# Shaping a minibinder for a bacterial monooxygenase

The target is an antibiotic biosynthesis monooxygenase from the Terrabacteria group.

Target sequence: MIARVWKGWTSRDNANAYETLLREEIFPGFTKIDGYCGSTIYRGEEHQEEIEFMITSFFNSLDAIKAFAGQDDYDIAVIEPEAEALLSRGDSHAKHYELREAFQLEAFEEKNR

Starting binder, 76 residues: GDVVLELLAEYGRSAWRIILLARRLVREEFGEDDEEVLDRVLEYVYEHKDEFPEFEDLMEFVENEVREYVRRLREQ

The two are predicted to dock like this:
């Protein structure tokens, strides 16, 4: 399994809208890719009027990543127009890491509440 | 594979603009996501893609003509 990691930044005013866009429109669209395994959203603290996001998407193969992001330039970021409108800046490239261990925390698997 | 993979093979990562716009059109007209309708809509886009050699003209087709197609599907 491969983690595809990308960082983007929003203003404070756009941060909640960006999370909603990811949750409700962008990630559901990724489920169409055979080999997409899910995503996580990490929201940082505000620094200099920007909020950093780290987005990690998991794929079971490099071929799935190439189908998702492009055959020749698969490390170039996929930034949807609606996301681009909410972002102040973002990484031009995603980074890929082989998943070696997923040490589960039972708190992640419990219902929120 | 399916039509999403065919669009990605044709347009690369720019295909996500088509796929997400189509999903939004279906949600707007049906009031919720409907994966079966979305697949029909994306197939319709794929059948007409060669009429629009410029990608931005294809996007305009999706925004306008495909919205009409979605409305017709809802009325069935």
């Amino acid at each position: 399994m491969i983690a595809r990691v990308w960082k983007g930044w929003t203003s404070r005013d756009n941060a909640n809208a960006y999370e909603t866009l990811l949750r409700e429109e962008i990630f559901p669209g990724f489920t169409k890719i055979d080999g997409y395994c899910g995503s996580t959203i990490y929201r940082g603290e505000e620094h200099q009027e920007e909020i950093e996001f780290m987005i990690t998407s998991f794929f079971n193969s490099l071929d799935a990543i190439k189908a998702f992001a492009g055959q020749d330039d698969y490390d170039i970021a996929v930034i949807e127009p609606e996301a681009e409108a909410l972002l102040s800046r973002g990484d031009s490239h995603a980074k890929h890491y082989e998943l070696r261990e997923a040490f589960q925390l039972e708190a992640f698997e419990e219902k929120n509440r | 594979g399916d039509v999403v993979l065919e669009l990605l093979a044709e347009y690369g990562r720019s295909a996500w603009r088509i796929i997400l716009l189509a999903r939004r059109l279906v949600r707007e007209e049906f009031g919720e996501d409907d994966e079966e309708v979305l697949d029909r809509v994306l197939e319709y886009v794929y059948e007409h893609k060669d009429e629009f050699p410029e990608f931005e003209d294809l996007m305009e087709f999706v925004e306008n003509e495909v919205r009409e197609y979605v409305r017709r599907l809802r009325e069935q």

The target site is mostly helical, with adjoining loops. It includes nonpolar Ile26, Phe30, Ile33, Phe68 and Val78, acidic Glu25, Asp34, Glu80 and Glu82, and basic Lys32.

All structures and outcomes are computed, not measured: binding changes reflect how a structure prediction model rates each variant's interface. Every replacement is made in the current lead, the best binder so far. Initially that is the starting design, which cannot be placed reliably on the target.

## The binder's first three helices

Problem 1. What does Trp16→Leu + Arg23→Glu + Asp39→Tyr do?

Solution. Predicted binding is reduced. Helix 2 loses an aromatic ring and has a charge reversed, while helix 3 loses an acid. Neither design docks reliably, so contacts cannot explain the result.

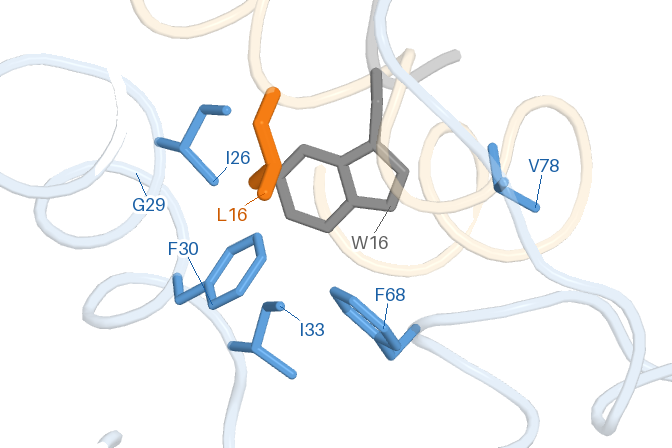
Trp16→Leu near target Phe30, Ile33 and Phe68, with the old side chain gray, the new one orange and target residues blue. Here and below, any dashes link polar atoms that lie close in one sampled model; the discussion ignores those that don't recur across predictions.

Problem 2. How does Leu20→Arg + Arg24→Thr + Glu35→Gln fare?

Solution. It ranks worse. A positive charge moves one turn along helix 2 and helix 3 loses a negative one, but the placement remains too uncertain to interpret.

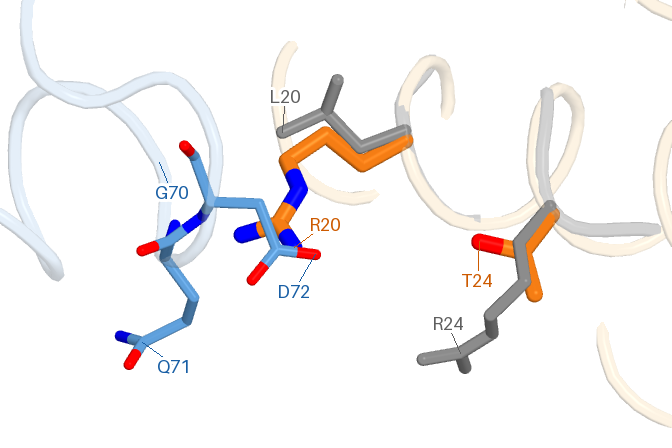
Leu20→Arg + Arg24→Thr near target Gly70, Gln71 and Asp72, with the old binder overlaid on the new pose.

Problem 3. What follows from Leu5→Asn + Arg24→Glu + Glu35→Asp?

Solution. Predicted affinity is lower. Helix 1 becomes more polar, helix 2 more acidic, and a helix 3 acid shorter, again without dependable contacts to show what matters.

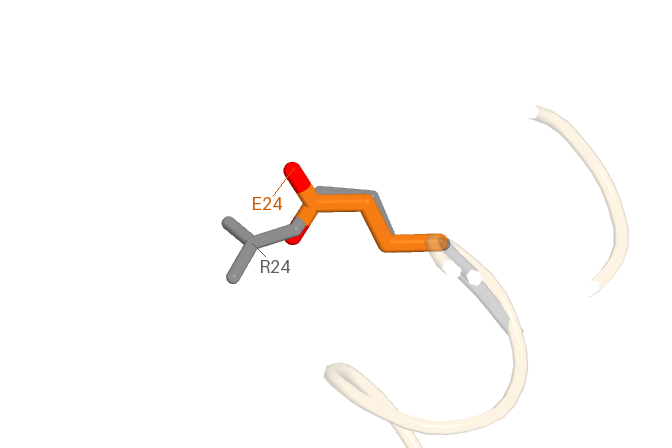
Arg24→Glu, with the old binder overlaid on the new pose and no target residue close enough to draw.

Problem 4. How does Leu5→Glu + Arg13→Ala + Glu35→Asp compare?

Solution. Predicted binding is improved, and this becomes the current lead, now with a defined pose. On helix 2, Ala13 rests against target Val78. On helix 1, Glu5 meets target Ala67 and hydrogen-bonds to the backbone of target Asp34, despite their like charges. Binder Asp35 grazes target Lys32. Small alanine may let helix 2 settle closer, although no replacement is tested alone.

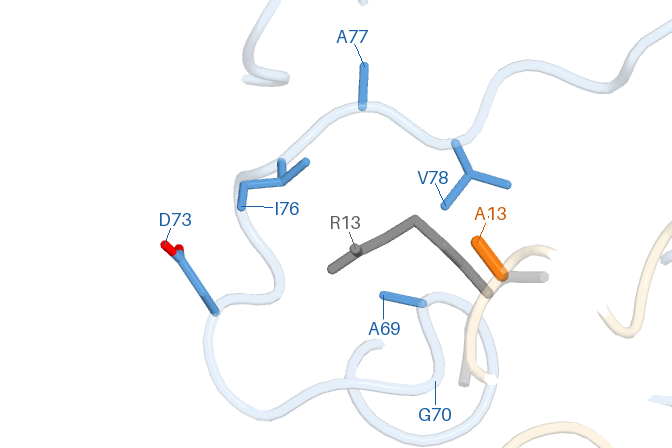
Arg13→Ala beside target Ala69, Asp73 and Val78.

## Helix 2 and its neighbors

Problem 5. What is the effect of Trp16→Phe + Arg23→Tyr?

Solution. The variant ranks far worse and loses its reliable placement. In the current lead, Trp16 lies against target Gly29, Phe30, Ile33 and Phe68, hydrogen-bonding to the Phe68 backbone. Binder Arg23 forms a salt bridge with target Glu25, bonds to the target's Glu24 backbone and touches its Pro28. Phenylalanine lacks tryptophan's hydrogen-bond donor and tyrosine lacks arginine's charge; either replacement could be responsible.

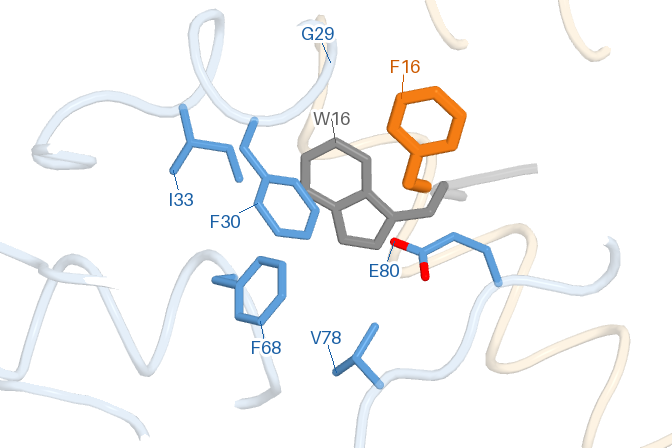
Trp16→Phe among target Phe30, Ile33 and Phe68.

Problem 6. Where does Leu8→Gln + Ala13→Lys + Leu20→Ile rank?

Solution. It ranks far worse, with no dependable pose. Binder Leu8, on helix 1, had brushed target Ile33, Ala67, Phe68 and Gly70, while binder Leu20 lay against target Ile26 and Glu80. Both change, and a long lysine replaces the alanine beside target Val78, leaving several possible causes.

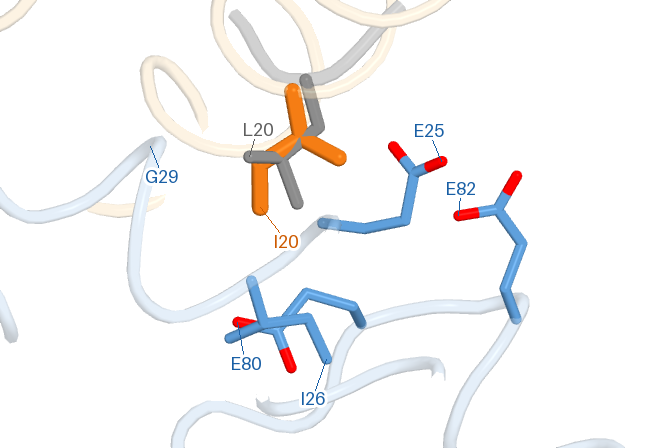
Leu20→Ile near target Ile26, Glu80 and Glu82.

Problem 7. What about Leu8→Gln + Leu20→Ile alone?

Solution. Predicted binding is again greatly reduced and the pose uncertain, so the drop does not require lysine. This lead seems to tolerate poorly a polar residue at position 8, branching near the backbone at position 20, or their combination.

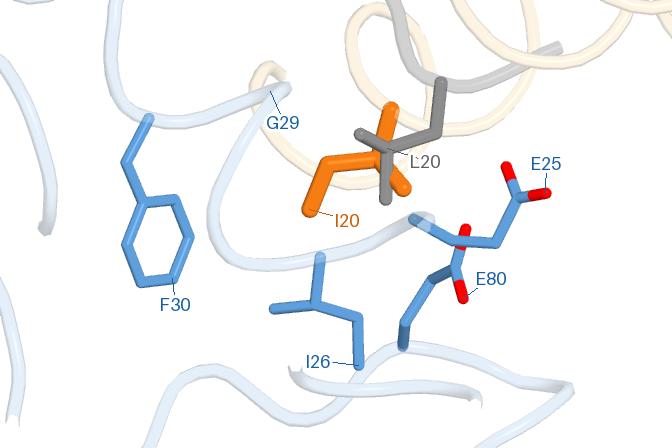
Leu20→Ile near target Ile26, Phe30 and Glu80.

Problem 8. What happens with Gly1→Pro + Arg17→Glu + Arg23→Lys?

Solution. Predicted affinity is much lower, and docking becomes unreliable. Binder Gly1 had skimmed target Lys32, and binder Arg17 had rested on target Pro81. Glutamate might be repelled by the acids flanking that proline, while lysine keeps the charge at position 23 but may not reproduce arginine's hydrogen bonding.

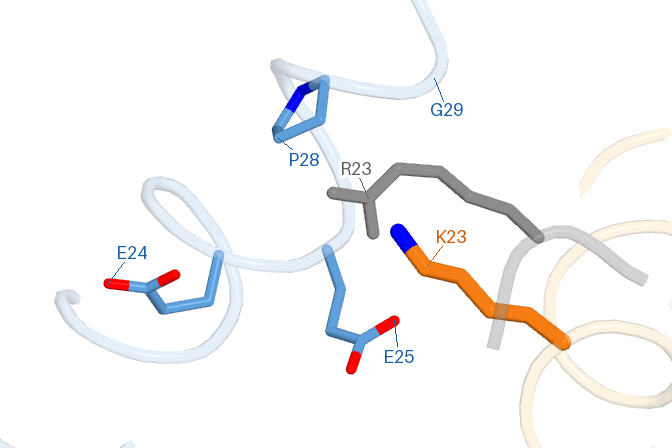
Arg23→Lys beside target Glu24, Glu25 and Pro28.

Problem 9. How does Ala13→Lys + Glu75→Gly perform?

Solution. It ranks worse. Binder Lys13 keeps the contact with target Val78 and adds several: packing with target Ala69 and Ile76, hydrogen bonds to the target backbone at Ala69 and Asp73, and a salt bridge to that aspartate. Binder Leu8 settles onto target Ile33, but binder Glu5 leaves target Ala67. Position 75 has no lasting contact either way, though glycine could destabilize helix 4. Extra contacts do not guarantee a better prediction.

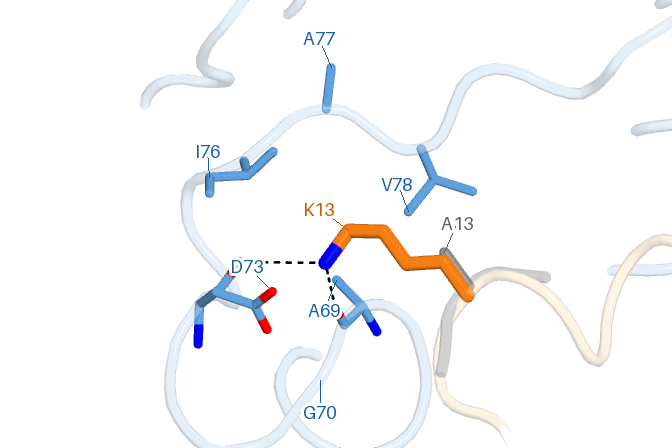
Ala13→Lys beside target Ala69, Asp73, Ile76 and Val78.

Problem 10. What comes of Leu8→Ala + Ala13→Tyr + Asp39→Ser?

Solution. The set is expected to reduce affinity sharply, and no clear pose emerges. Serine cannot keep binder Asp39's salt bridge to target Lys32, tyrosine may crowd target Val78, and alanine shortens the reach of position 8.

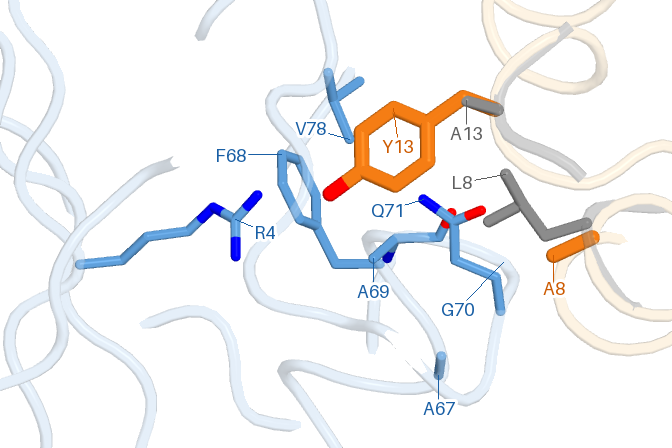
Ala13→Tyr + Leu8→Ala overlaid on the earlier pose, near target Ala67, Ala69 and Val78.

Problem 11. How does Gly1→Met + Glu5→Tyr + Leu20→Phe fare?

Solution. Predicted binding is reduced. Binder Met1 loses glycine's faint touch on target Lys32. Binder Tyr5 keeps the backbone hydrogen bond and lies against target Ile33, Asp34 and Ala67, while binder Phe20 additionally reaches target Gly29 and Phe30. This broader packing does not explain the decline.

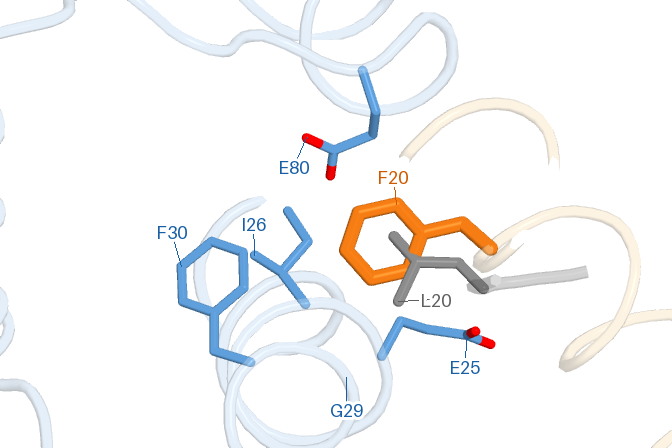
Leu20→Phe among target Ile26, Gly29, Phe30 and Glu80.

Problem 12. What does Leu8→Phe + Asp35→Glu + Glu65→Arg do?

Solution. It ranks far worse and cannot be placed reliably. Binder Leu8 and Asp35 had only glancing contacts, and Glu65 on helix 4 had no persistent one. The ring at position 8 may be too bulky, but the contacts offer little evidence.

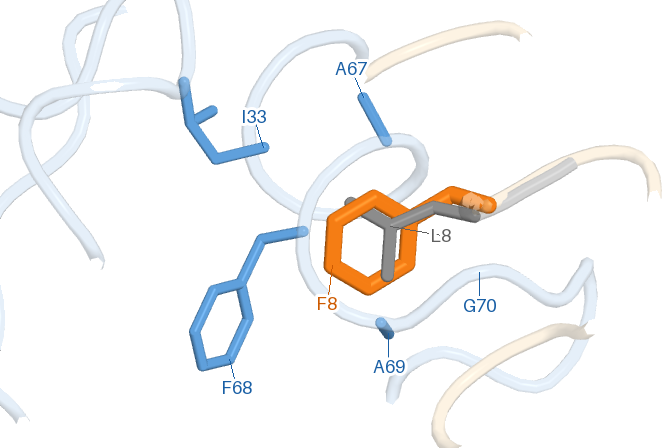
Leu8→Phe overlaid on the earlier pose, near target Ile33, Ala67 and Phe68.

Problem 13. And Gly1→Met + Leu20→Arg + Glu60→Tyr?

Solution. Predicted affinity is far lower, with the pose unresolved. Binder Gly1 and Glu60 had little or no target contact, which points toward position 20. Arginine there could pair with target Glu80, but may bury its charge against nonpolar target Ile26.

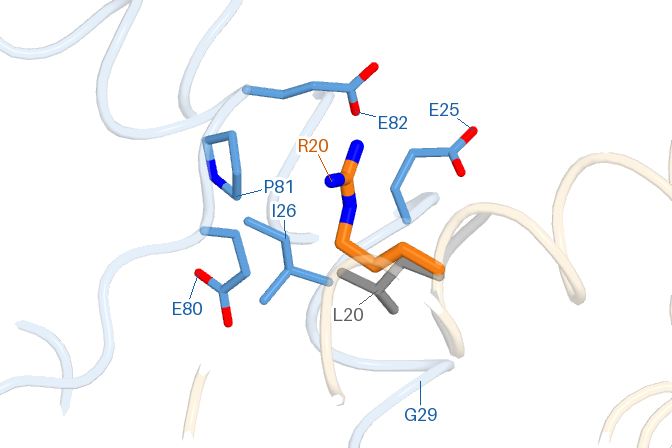
Leu20→Arg overlaid on the earlier pose, near target Ile26 and Glu80.

## The target's nonpolar patch and its rim

Problem 14. What is the effect of Leu8→Gln + Ser14→Asn + Trp16→Ile?

Solution. Predicted binding is greatly improved, making this the current lead. Binder Ile16 keeps target Phe30 and Ile33 but gives up target Gly29 and Phe68, hydrogen bond included. Binder Gln8 rests on target Ala67, and position 14 still makes no lasting contact.

Elsewhere, binder Ala13 gains target Ala69 and binder Ile19 gains target Gly29 and Lys32, while binder Glu5 loses its hydrogen bond and packing. The smaller residue at position 16 may let helix 2 seat more closely, though it is not isolated. Gln8 also appeared in two poorly ranked variants, so its accompanying replacements seem to matter.

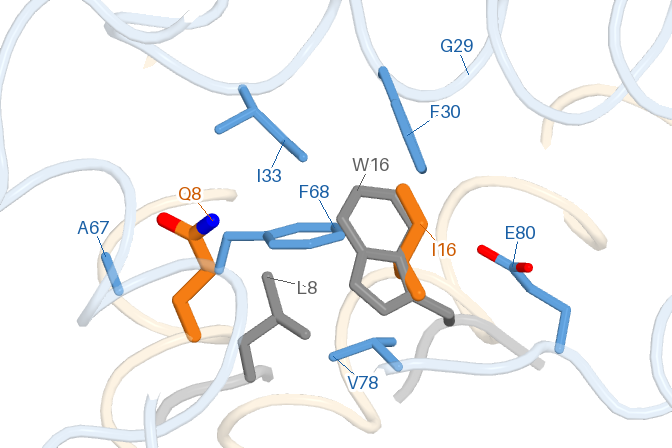
Trp16→Ile + Leu8→Gln near target Phe30, Ile33, Ala67 and Phe68.

Problem 15. How does Ile19→Phe + Leu38→Tyr compare?

Solution. It ranks far worse, and its placement is uncertain. Binder Ile19 on helix 2 and Leu38 on helix 3 both lay against target Lys32, with Ile19 also meeting target Gly29. Aromatic rings may not fit that space.

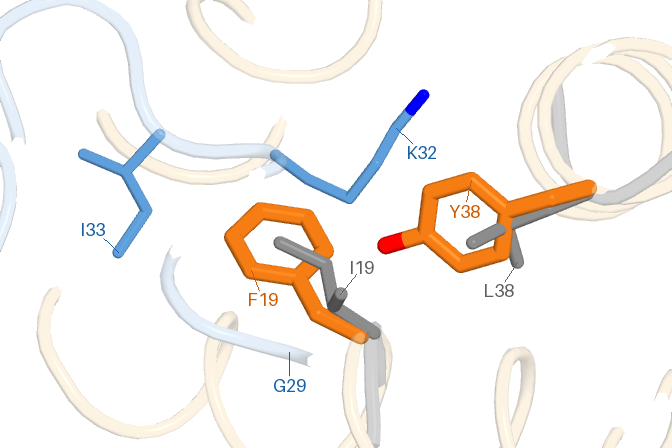
Ile19→Phe + Leu38→Tyr overlaid on the earlier pose, near target Gly29, Lys32 and Ile33.

Problem 16. What follows from Glu5→Gln + Ala13→Val + Arg23→Glu?

Solution. Predicted binding is strongly reduced, leaving no trustworthy pose. Glutamine removes a like charge near target Asp34, but binder Glu23 puts an acid where arginine paired with target Glu25, probably causing repulsion. Valine may also crowd target Ala69 and Val78.

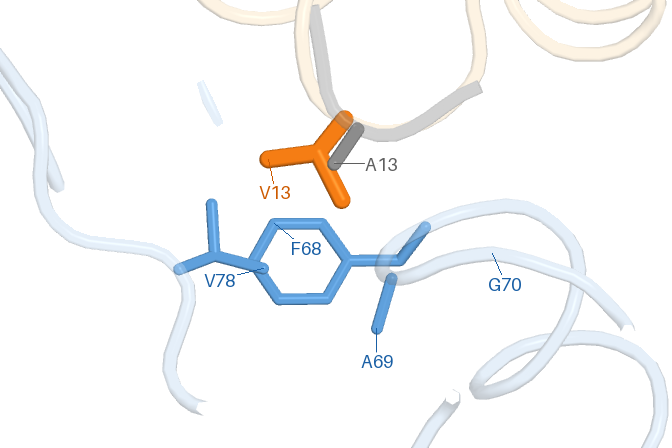
Ala13→Val overlaid on the earlier pose, beside target Ala69 and Val78.

Problem 17. What happens with Glu5→Arg + Leu20→Ile?

Solution. Predicted affinity is higher, and both replacements are kept. Binder Arg5 only grazes target Asp34, so any benefit there probably comes from relieving repulsion. Binder Ile20 retains leucine's contacts with target Ile26 and Glu80. Binder Ile16 gains target Phe68, while binder Arg23 loses its salt bridge. Gln8 and Ile20 ranked far worse together in trial 7, suggesting that their fit depends on other binder residues, perhaps Ile16.

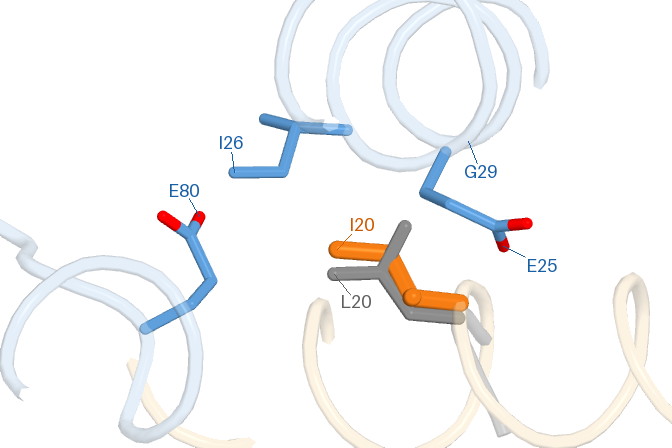
Leu20→Ile beside target Glu25, Ile26, Gly29 and Glu80.

## The whole interface

The design from trial 17 is the overall best, ranking far better than the start, with a confidently predicted interface.

Final binder: GDVVRELQAEYGANAIRIIILARRLVREEFGEDDDEVLDRVLEYVYEHKDEFPEFEDLMEFVENEVREYVRRLREQ

It carries Leu5→Arg + Leu8→Gln + Arg13→Ala + Ser14→Asn + Trp16→Ile + Leu20→Ile + Glu35→Asp.

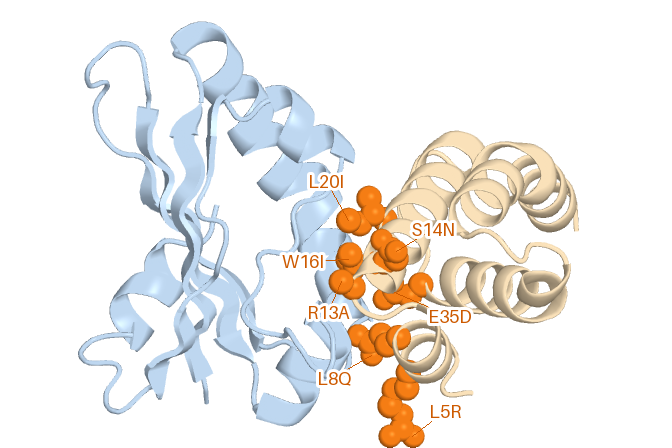
The final complex, with the target pale blue, the binder pale orange and side chains that differ from the start as orange spheres.

The predictions favor a helix 2 with compact nonpolar side chains. Its Ala13 meets target Ala69 and Val78, its Ile16 covers target Phe30, Ile33 and Phe68, its Ile19 meets target Gly29 and Lys32, and its Ile20 lies on target Ile26 and Glu80.

At the rim, they favor polar and complementary charged residues. Binder Arg17 rests on target Pro81, binder Arg23 bonds to the target's Glu24 backbone, and binder Arg24 forms salt bridges with target Glu25 and Glu82. Binder Val4 and Leu38 flank target Lys32, which pairs with binder Asp39, and binder Gln8 meets target Ala67.

The predictions disfavor variants with larger residues at binder position 13, aromatic rings at 8, 16, 19, 20 or 38, arginine at 20, or acids at 17, 23 or 24. Because every trial combines replacements, these preferences remain inferences.